Target, BarA from Oscillatoriaceae: MSNSTELPISDVVVPQTETEKQLAEIWKDVLSVETISIEDRFMDIGGNSINLVEVVNQVTEKMGVSIKARWFFDKHKSTIAELSKEIDAVREQTH

Starting binder, a nanobody (VHH): DVQLVESGGGLVQPGGSLRLSCAASGFTIRDNSMGWFRQAPGKEREFIGAINAKSGKTYYEVSEKGRFTISRDNSKNTLYLQMNSLRPEDTAVYYCAADRRRKNQGTKMYWGQGTLVTVSS

Computed backbone of the complex, before any changes:
């Protein structure tokens, strides 16, 4: 396993896809932070039930996709990386 | 200084209605997303619903939809929770909260002191 040559060993994993980049900008705005890792869980970095509503609204407005608030309480769907996969799956079905 | 003060709690019969108020000072409620929470004895604090600052859209937890309504009066800087068809299980301290953003410093949640609602005959 050649992990020493792929990504730096750090707390921050930068957005890779366009969907991840869009989500990162929304989360940074809603959580009022300069940097975010796509592997951060929303509730661990300042997310709460109130600002989650803002995320859902902005995803609908800026990305044209309806996402479910309950996903942000799911350990397997509450990161940008995981949520991006769900959004990409929805977008692929609407071609 | 930021302050949130809930009022309107009290004793109400099952099936009754109650409207809670949350008076805000030190900030404008139109510019900040706000919500209601409750905590029953021996339980974790539970989210009820929120109103989005800019859009004014409301969101409710599924279990509370249809019985509870969140609204605001921007001219009075006050958030409301209308509770209908009350049950003994709704007995709790009800809290108003505001999610305030500070540029590049994250968000900070501000809480009121709570108002007790008791649903009992």
């Amino acid at each position: 396993m050649s992990n020493s040559t792929e990504l730096p060993i750090s707390d921050v994993v930068v957005p890779q896809t366009e969907t991840e980049k869009q989500l990162a900008e929304i989360w940074k705005d809603v959580l009022s932070v300069e940097t975010i890792s796509i592997e951060d869980r929303f509730m661990d970095i300042g997310g709460n039930s109130i600002n989650l509503v803002e995320v859902v609204n902005q995803v609908t407005e800026k990305m044209g996709v309806s996402i479910k608030a309950r996903w942000f309480f799911d350990k397997h769907k509450s990161t940008i990386a995981e949520l991006s996969k769900e959004i990409d799956a929805v977008r692929e079905q609407t071609h | 200084d930021v302050q949130l003060v809930e009022s309107g709690g009290g004793l109400v019969q099952p099936g009754g209605s109650l409207r809670l108020s949350c008076a805000a000072s030190g900030f404008t409620i139109r510019d900040n997303s706000m919500g209601w929470f409750r905590q029953a004895p021996g339980k974790e604090r539970e989210f009820i619903g929120a109103i989005n600052a800019k859009s004014g859209k409301t969101y409710y937890e599924v279990s509370e939809k249809g019985r509870f309504t969140i609204s605001r009066d921007n001219s009075k800087n006050t958030l409301y929770l209308q509770m209908n068809s009350l049950r003994p299980e709704d007995t709790a301290v009800y809290y108003c909260a505001a999610d305030r953003r500070r540029k590049n410093q994250g968000t900070k949640m501000y809480w009121g002191q709570g108002t007790l609602v008791t649903v009992s005959s």

The site on BarA combines helices and loops. One helical stretch presents the hydrophobic Ile50 and Val53 among the polar Ser49, Asn51, Glu54 and Asn57, with Asn48 just before it. The nanobody meets this stretch with framework residues, CDR2 and both ends of CDR3. The middle of CDR3 runs past the target's Asp29, Val30 and Leu31 and along the loop that carries Ser32 and Glu34.

Residues are numbered sequentially along each chain, not by an antibody scheme. Each step makes a mutation in the best design so far and is compared with that design. All structures and outcomes are computed estimates of the interface and its quality, and none has been checked by experiment.

## Step 1: p.Asp99Val

The CDR3 mutation p.Asp99Val is predicted to be strongly damaging. The binder's Asp99 hydrogen-bonds to the target's Asn48 and Asn51 and rests against Ile50 and Asn51. With valine, the complex cannot be modelled reliably. Valine has no side-chain oxygen to accept a hydrogen bond, so it probably leaves the target's amides without a partner. Asp99 stays.

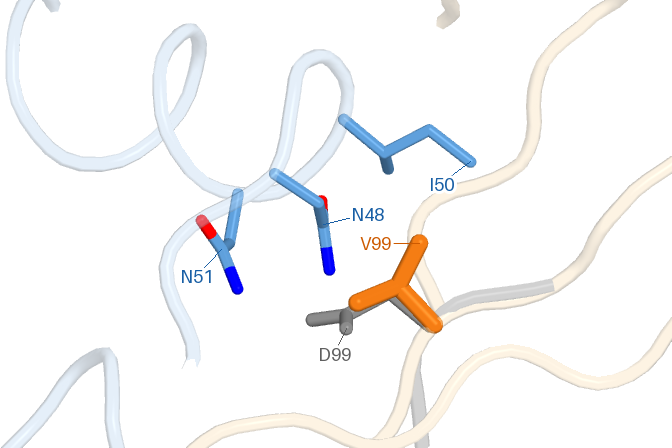
The p.Asp99Val variant is laid onto the earlier pose by target Asn48, Ile50 and Asn51, with the old side chain gray, the new one orange and target residues blue. These views use one predicted model apiece and draw its polar contacts as dashes; a bond that most other predictions lack is treated as absent in the text.

## Step 2: p.Arg101Thr

Further along CDR3, p.Arg101Thr is expected to hurt. Arg101 forms a salt bridge with the target's Asp29, hydrogen-bonds to that residue's backbone and lies against Val30 and Ser32. The threonine variant has no dependable placement. A short, neutral side chain presumably lacks both the reach and the charge for this spot, and the mutation is dropped.

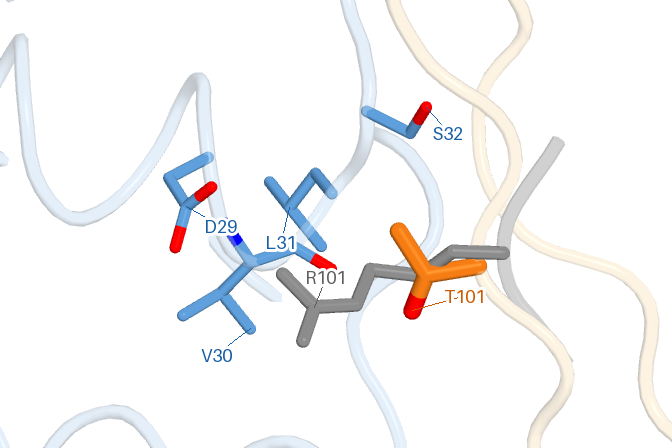
The p.Arg101Thr variant is overlaid on the earlier pose beside target Asp29, Val30, Leu31 and Ser32.

## Step 3: p.Lys103Ser

The mutation p.Lys103Ser is predicted to be tolerated, with no clear gain or loss. Lys103, in CDR3, bonds to the target's Ser32 through its own backbone, which may be why the side chain matters little. Serine only grazes Ser32, and the binder's Arg101 loses its hydrogen bond to the target's Asp29 backbone and its packing against Val30. With nothing gained, Lys103 remains.

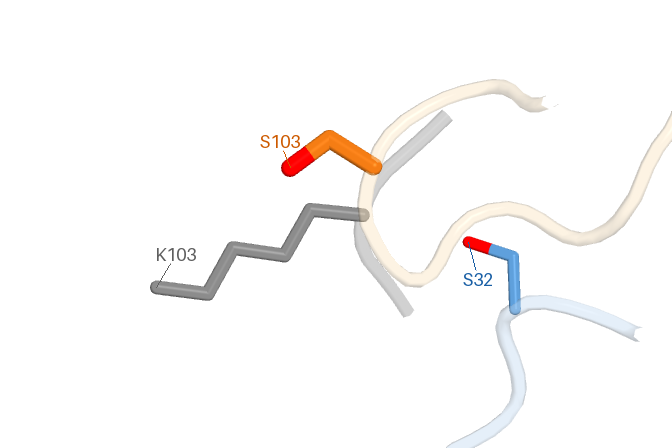
The mutation p.Lys103Ser is shown next to target Ser32.

## Step 4: p.Gly35Asp

In CDR1, p.Gly35Asp is computed to be highly unfavorable. Gly35 makes only glancing contact with the target's Ile50, and the aspartate variant yields no trustworthy complex. Glycine may be what leaves room for Ile50, whereas aspartate would put bulk and charge beside that hydrophobic side chain. Gly35 is kept.

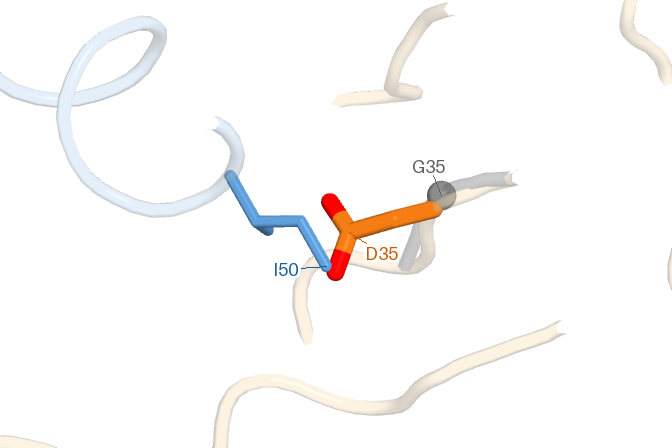
The p.Gly35Asp variant is placed on the earlier pose near target Ile50.

## Step 5: p.Asp99Trp

The predicted effect of p.Asp99Trp is strongly negative. The variant cannot be positioned with confidence, so its contacts are unknown. A large indole ring is unlikely to fit where aspartate sits among the target's Asn48, Ile50 and Asn51, and it cannot accept hydrogen bonds as a carboxylate does. The starting design is still the best so far.

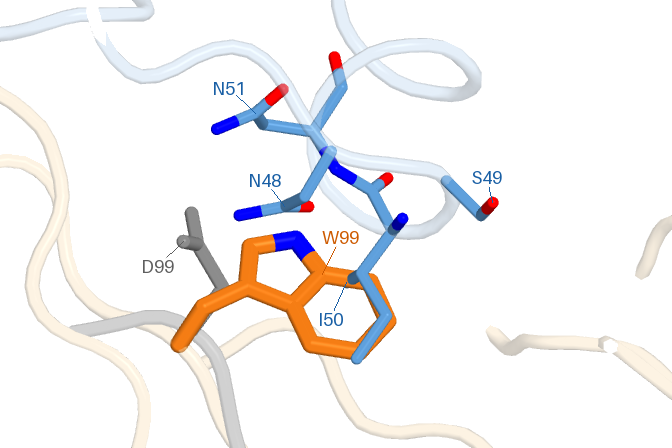
The p.Asp99Trp variant is superimposed on the earlier pose with target Asn48, Ser49, Ile50 and Asn51.

## Step 6: p.Asp99Asn

At the same position, p.Asp99Asn is expected to hurt badly. Asparagine is nearly the same size as aspartate and could in principle bond to the target's Asn48 and Asn51, yet no reliable complex emerges. It removes the charge and turns an acceptor oxygen into a donor group, which suggests that the carboxylate itself matters. Asp99 is retained.

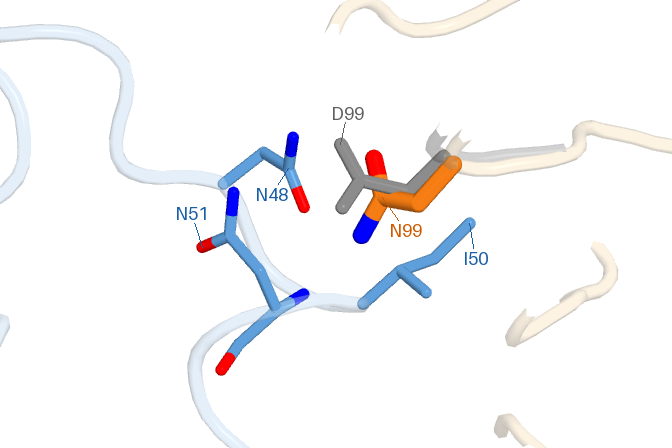
The p.Asp99Asn variant is laid over the earlier pose beside target Asn48, Ile50 and Asn51.

## Step 7: p.Arg101Tyr

The mutation p.Arg101Tyr is predicted to be severely damaging. Tyrosine cannot reproduce arginine's salt bridge to the target's Asp29, and its rigid ring may sit poorly along Val30 and Ser32. The variant's placement is too uncertain to confirm this, but it shares the loss of positive charge with threonine. It is not carried forward.

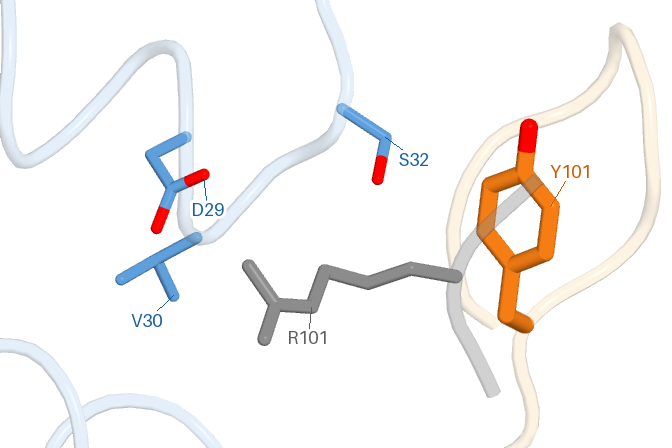
The mutation p.Arg101Tyr appears with target Asp29, Val30 and Ser32.

## Step 8: p.Arg101Lys

The mutation p.Arg101Lys is computed to be favorable. Lysine keeps the salt bridge to the target's Asp29, the hydrogen bond to its backbone and the packing against Val30 and Ser32. Elsewhere, the binder's Asn52 loses its hydrogen bond to the target's Glu54. A long, flexible, positive side chain appears to suit position 101, although the contacts do not explain why lysine outranks arginine. Lys101 joins the best design so far.

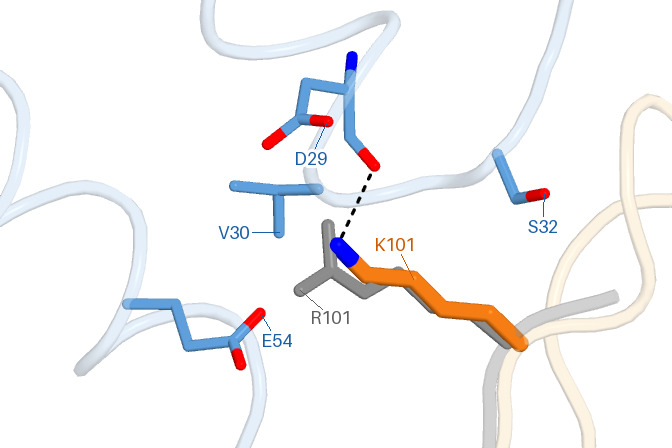
The mutation p.Arg101Lys is drawn with target Asp29, Val30, Ser32 and Glu54.

## Step 9: p.Met109Asp

Near the end of CDR3, p.Met109Asp has a large negative predicted effect. Met109 lies against the target's Asn48 and Ile50, and without it the nanobody finds no convincing position. Aspartate is shorter and costly to strip of water, so it is probably a poor cover for Ile50. Met109 stays.

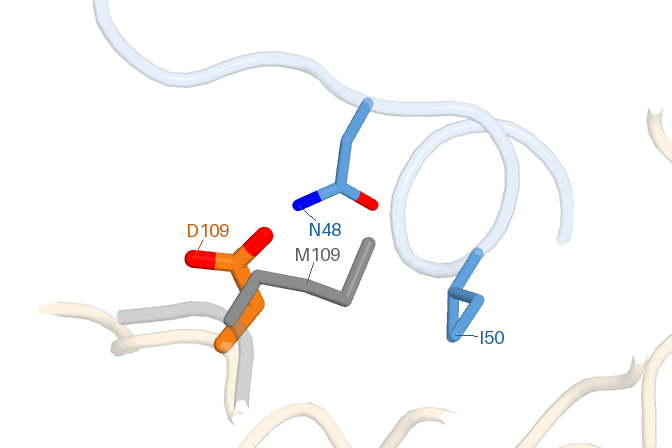
The p.Met109Asp variant is overlaid on the earlier pose by target Asn48 and Ile50.

## Step 10: p.Asp99Leu

The mutation p.Asp99Leu is computed to be very unfavorable. In the best design so far, Asp99 lies near the like charge of the target's Glu54 while still bonding to Asn48 and Asn51. Leucine would remove that repulsion, but it gives no credible complex. The hydrogen bonds seem to be worth more than the repulsion costs, and Asp99 is kept.

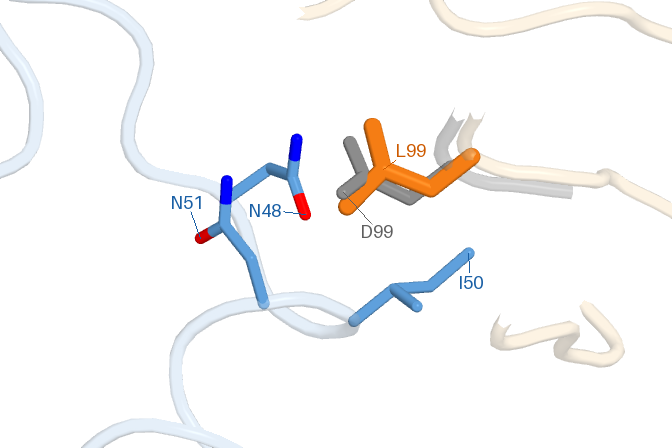
The mutation p.Asp99Leu is shown among target Asn48, Ile50 and Asn51.

## Step 11: p.Lys57Phe

In CDR2, p.Lys57Phe is expected to help. The binder's Lys57 only brushes the target's Asn57, whereas phenylalanine packs against both Val53 and Asn57. Its neighbors gain contact too: the binder's Asn52 settles against the target's Val53 and Glu54, and the binder's Tyr59 regains its starting contact with the target's Ala69. The flat, nonpolar ring probably covers this face of the helix better than a charged chain can. Phe57 is carried forward.

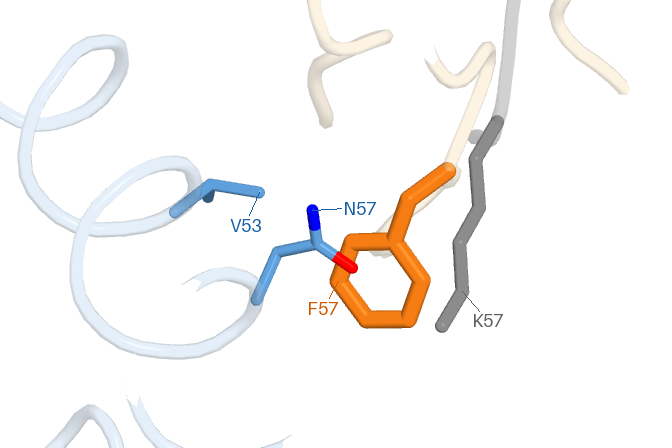
The mutation p.Lys57Phe is seen beside target Val53 and Asn57.

## Step 12: p.Phe57Arg

The mutation p.Phe57Arg is predicted to be highly damaging. Arginine still lies against the target's Asn57 but gives up Val53, and the binder's Asn52 no longer packs against the target's Val53 and Glu54. This undoes much of the previous step and supports the idea that position 57 is useful as a nonpolar cover for Val53. Phe57 remains.

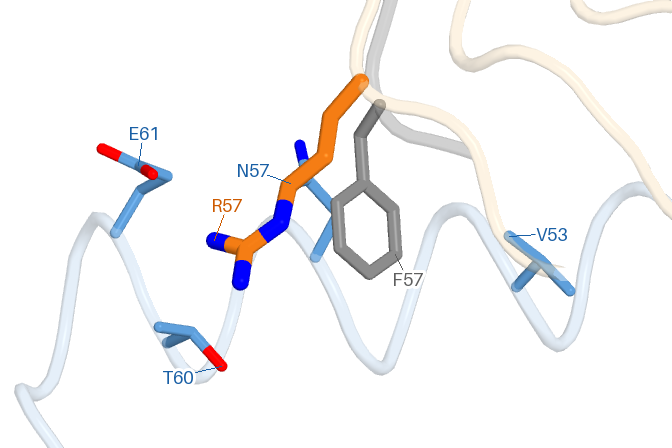
The mutation p.Phe57Arg is drawn with target Val53, Asn57, Thr60 and Glu61.

## Step 13: p.Asn52Lys

Also in CDR2, p.Asn52Lys is expected to hurt greatly. Asn52 rests against the target's Val53 and Glu54, but lysine makes no consistent contact, despite the acidic partner on offer. The binder's Ala50 and Phe57 lose the target's Val53, and its Tyr59 loses Ala69. A hydrogen bond gained between the binder's Thr107 and the target's Gly46 backbone does not compensate. The longer side chain may push CDR2 off the helix, and the mutation is set aside.

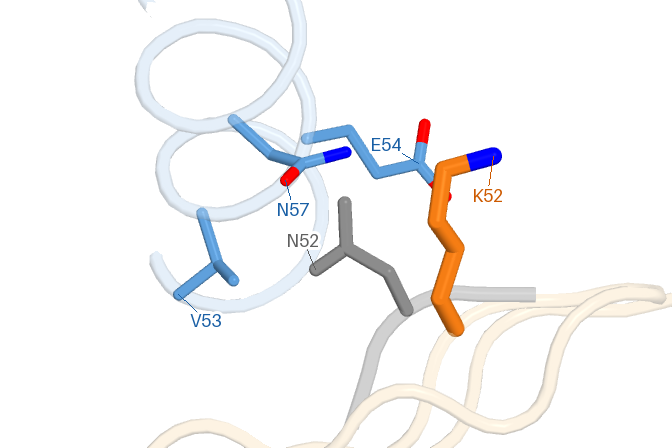
The mutation p.Asn52Lys appears near target Val53, Glu54 and Asn57.

## Step 14: p.Asn52Arg

For p.Asn52Arg, the predicted effect is sharply negative. No reliable arrangement is found when arginine takes asparagine's place against the target's Val53 and Glu54. Taken with lysine, this suggests that the space is too tight for a long, charged side chain, however attractive Glu54 might be. The best design so far is unchanged.

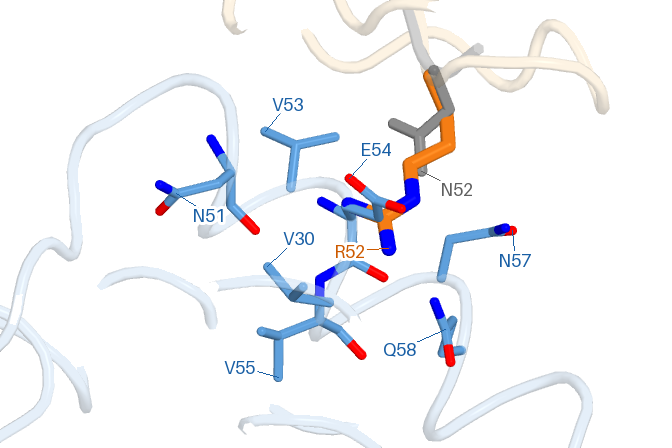
The p.Asn52Arg variant is placed on the earlier pose among target residues including Val53, Glu54 and Asn57.

## Step 15: p.Asn52Val

The mutation p.Asn52Val is predicted to be advantageous. Valine keeps the packing against the target's Val53 and Glu54 and adds Asn57. Asparagine had already lost its hydrogen bond here, so a compact nonpolar side chain plausibly fits better at little cost.

Other contacts shift as well. The binder's Ser33 now packs against the target's Glu54, and the binder's Asp99 again lies close to that like charge. Lys101 gives up its salt bridge and hydrogen bond with the target's Asp29 and bonds to the Val30 backbone instead. Val52 is adopted.

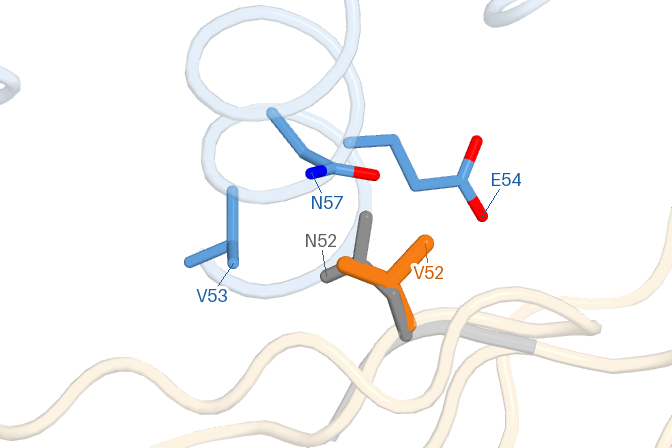
The mutation p.Asn52Val is shown with target Val53, Glu54 and Asn57.

## Step 16: p.Lys103Leu

Back in CDR3, p.Lys103Leu is computed to be roughly neutral. Lysine and leucine both merely skim the target's Ser32. Charged, small polar and hydrophobic residues have all fared about equally here, so the side chain probably contributes little to the interface. Lys103 is left in place.

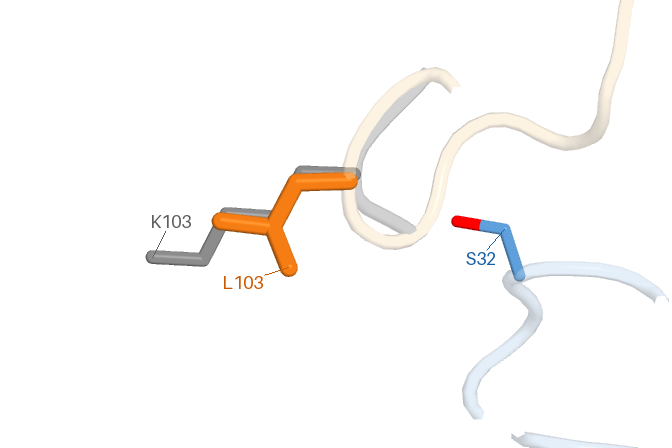
The mutation p.Lys103Leu is drawn beside target Ser32.

## Step 17: p.Gly35Tyr

The CDR1 mutation p.Gly35Tyr is expected to hurt severely. Glycine sits just within reach of the target's Ile50, and the tyrosine variant cannot be placed with any certainty. Since an aromatic ring and an acidic group both fare poorly, lack of space is the simplest shared explanation. Gly35 stays.

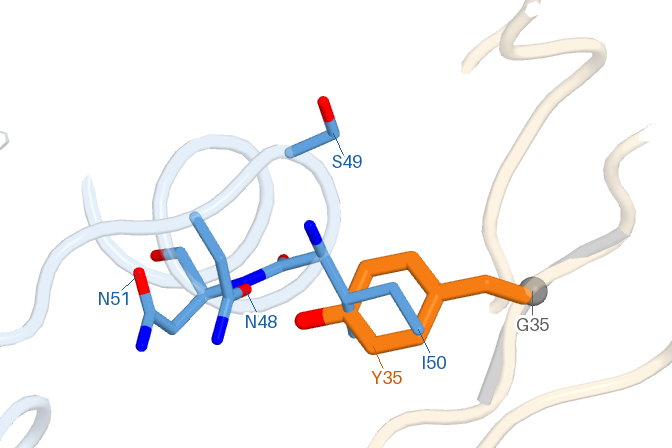
The p.Gly35Tyr variant is superimposed on the earlier pose by target Asn48, Ser49, Ile50 and Asn51.

## The resulting design

The best design overall: DVQLVESGGGLVQPGGSLRLSCAASGFTIRDNSMGWFRQAPGKEREFIGAIVAKSGFTYYEVSEKGRFTISRDNSKNTLYLQMNSLRPEDTAVYYCAADRKRKNQGTKMYWGQGTLVTVSS

It carries p.Asn52Val, p.Lys57Phe and p.Arg101Lys. Together they are computed to be strongly favorable relative to the start, and the interface is modelled with confidence. In this model, the target's Glu54 forms a salt bridge with the binder's Lys101 and a hydrogen bond with its Ser33, while the target's Asn57 hydrogen-bonds to the binder's Ser55.

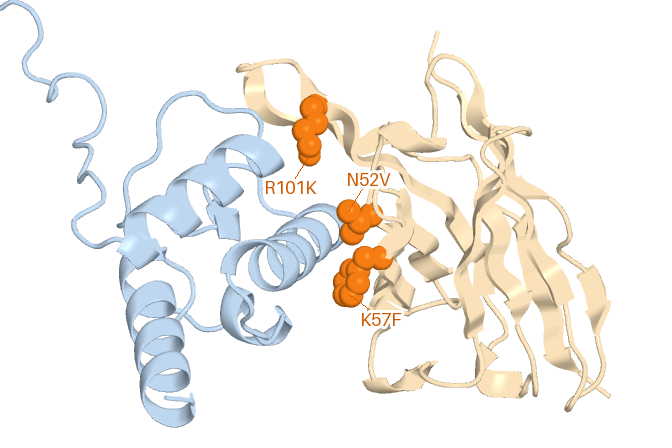
The whole final complex is shown with the target pale blue, the binder pale orange and the side chains that differ from the start as orange spheres.

## What BarA wants from a binder

The predictions favor close, largely nonpolar cover for the target's helix. Around the target's Val53 and Asn57, that means a compact valine at binder position 52 and a phenylalanine ring at 57. Around the target's Ile50, they favor methionine at binder position 109 and glycine at 35, which seems to leave necessary room. The binder's Phe37, Phe47, Ala50 and Tyr59 complete this surface, though none was varied.

On the polar side, the predictions favor aspartate at binder position 99, facing the target's Asn48 and Asn51, where even asparagine is no substitute. Position 101 suits a flexible positive residue, preferably lysine, within reach of the target's Asp29 or Glu54. Binder residues 102 and 104 to 106 hold the target's Ser32 through their backbone, while position 103 accepts varied side chains.

The changes to avoid, by these predictions, are removing the charge at binder position 99 or 101, adding bulk at 35, placing an acid at 109, and putting long positive side chains at 52 or 57. A nearby opposite charge on the target appears to help only when the side chain also fits.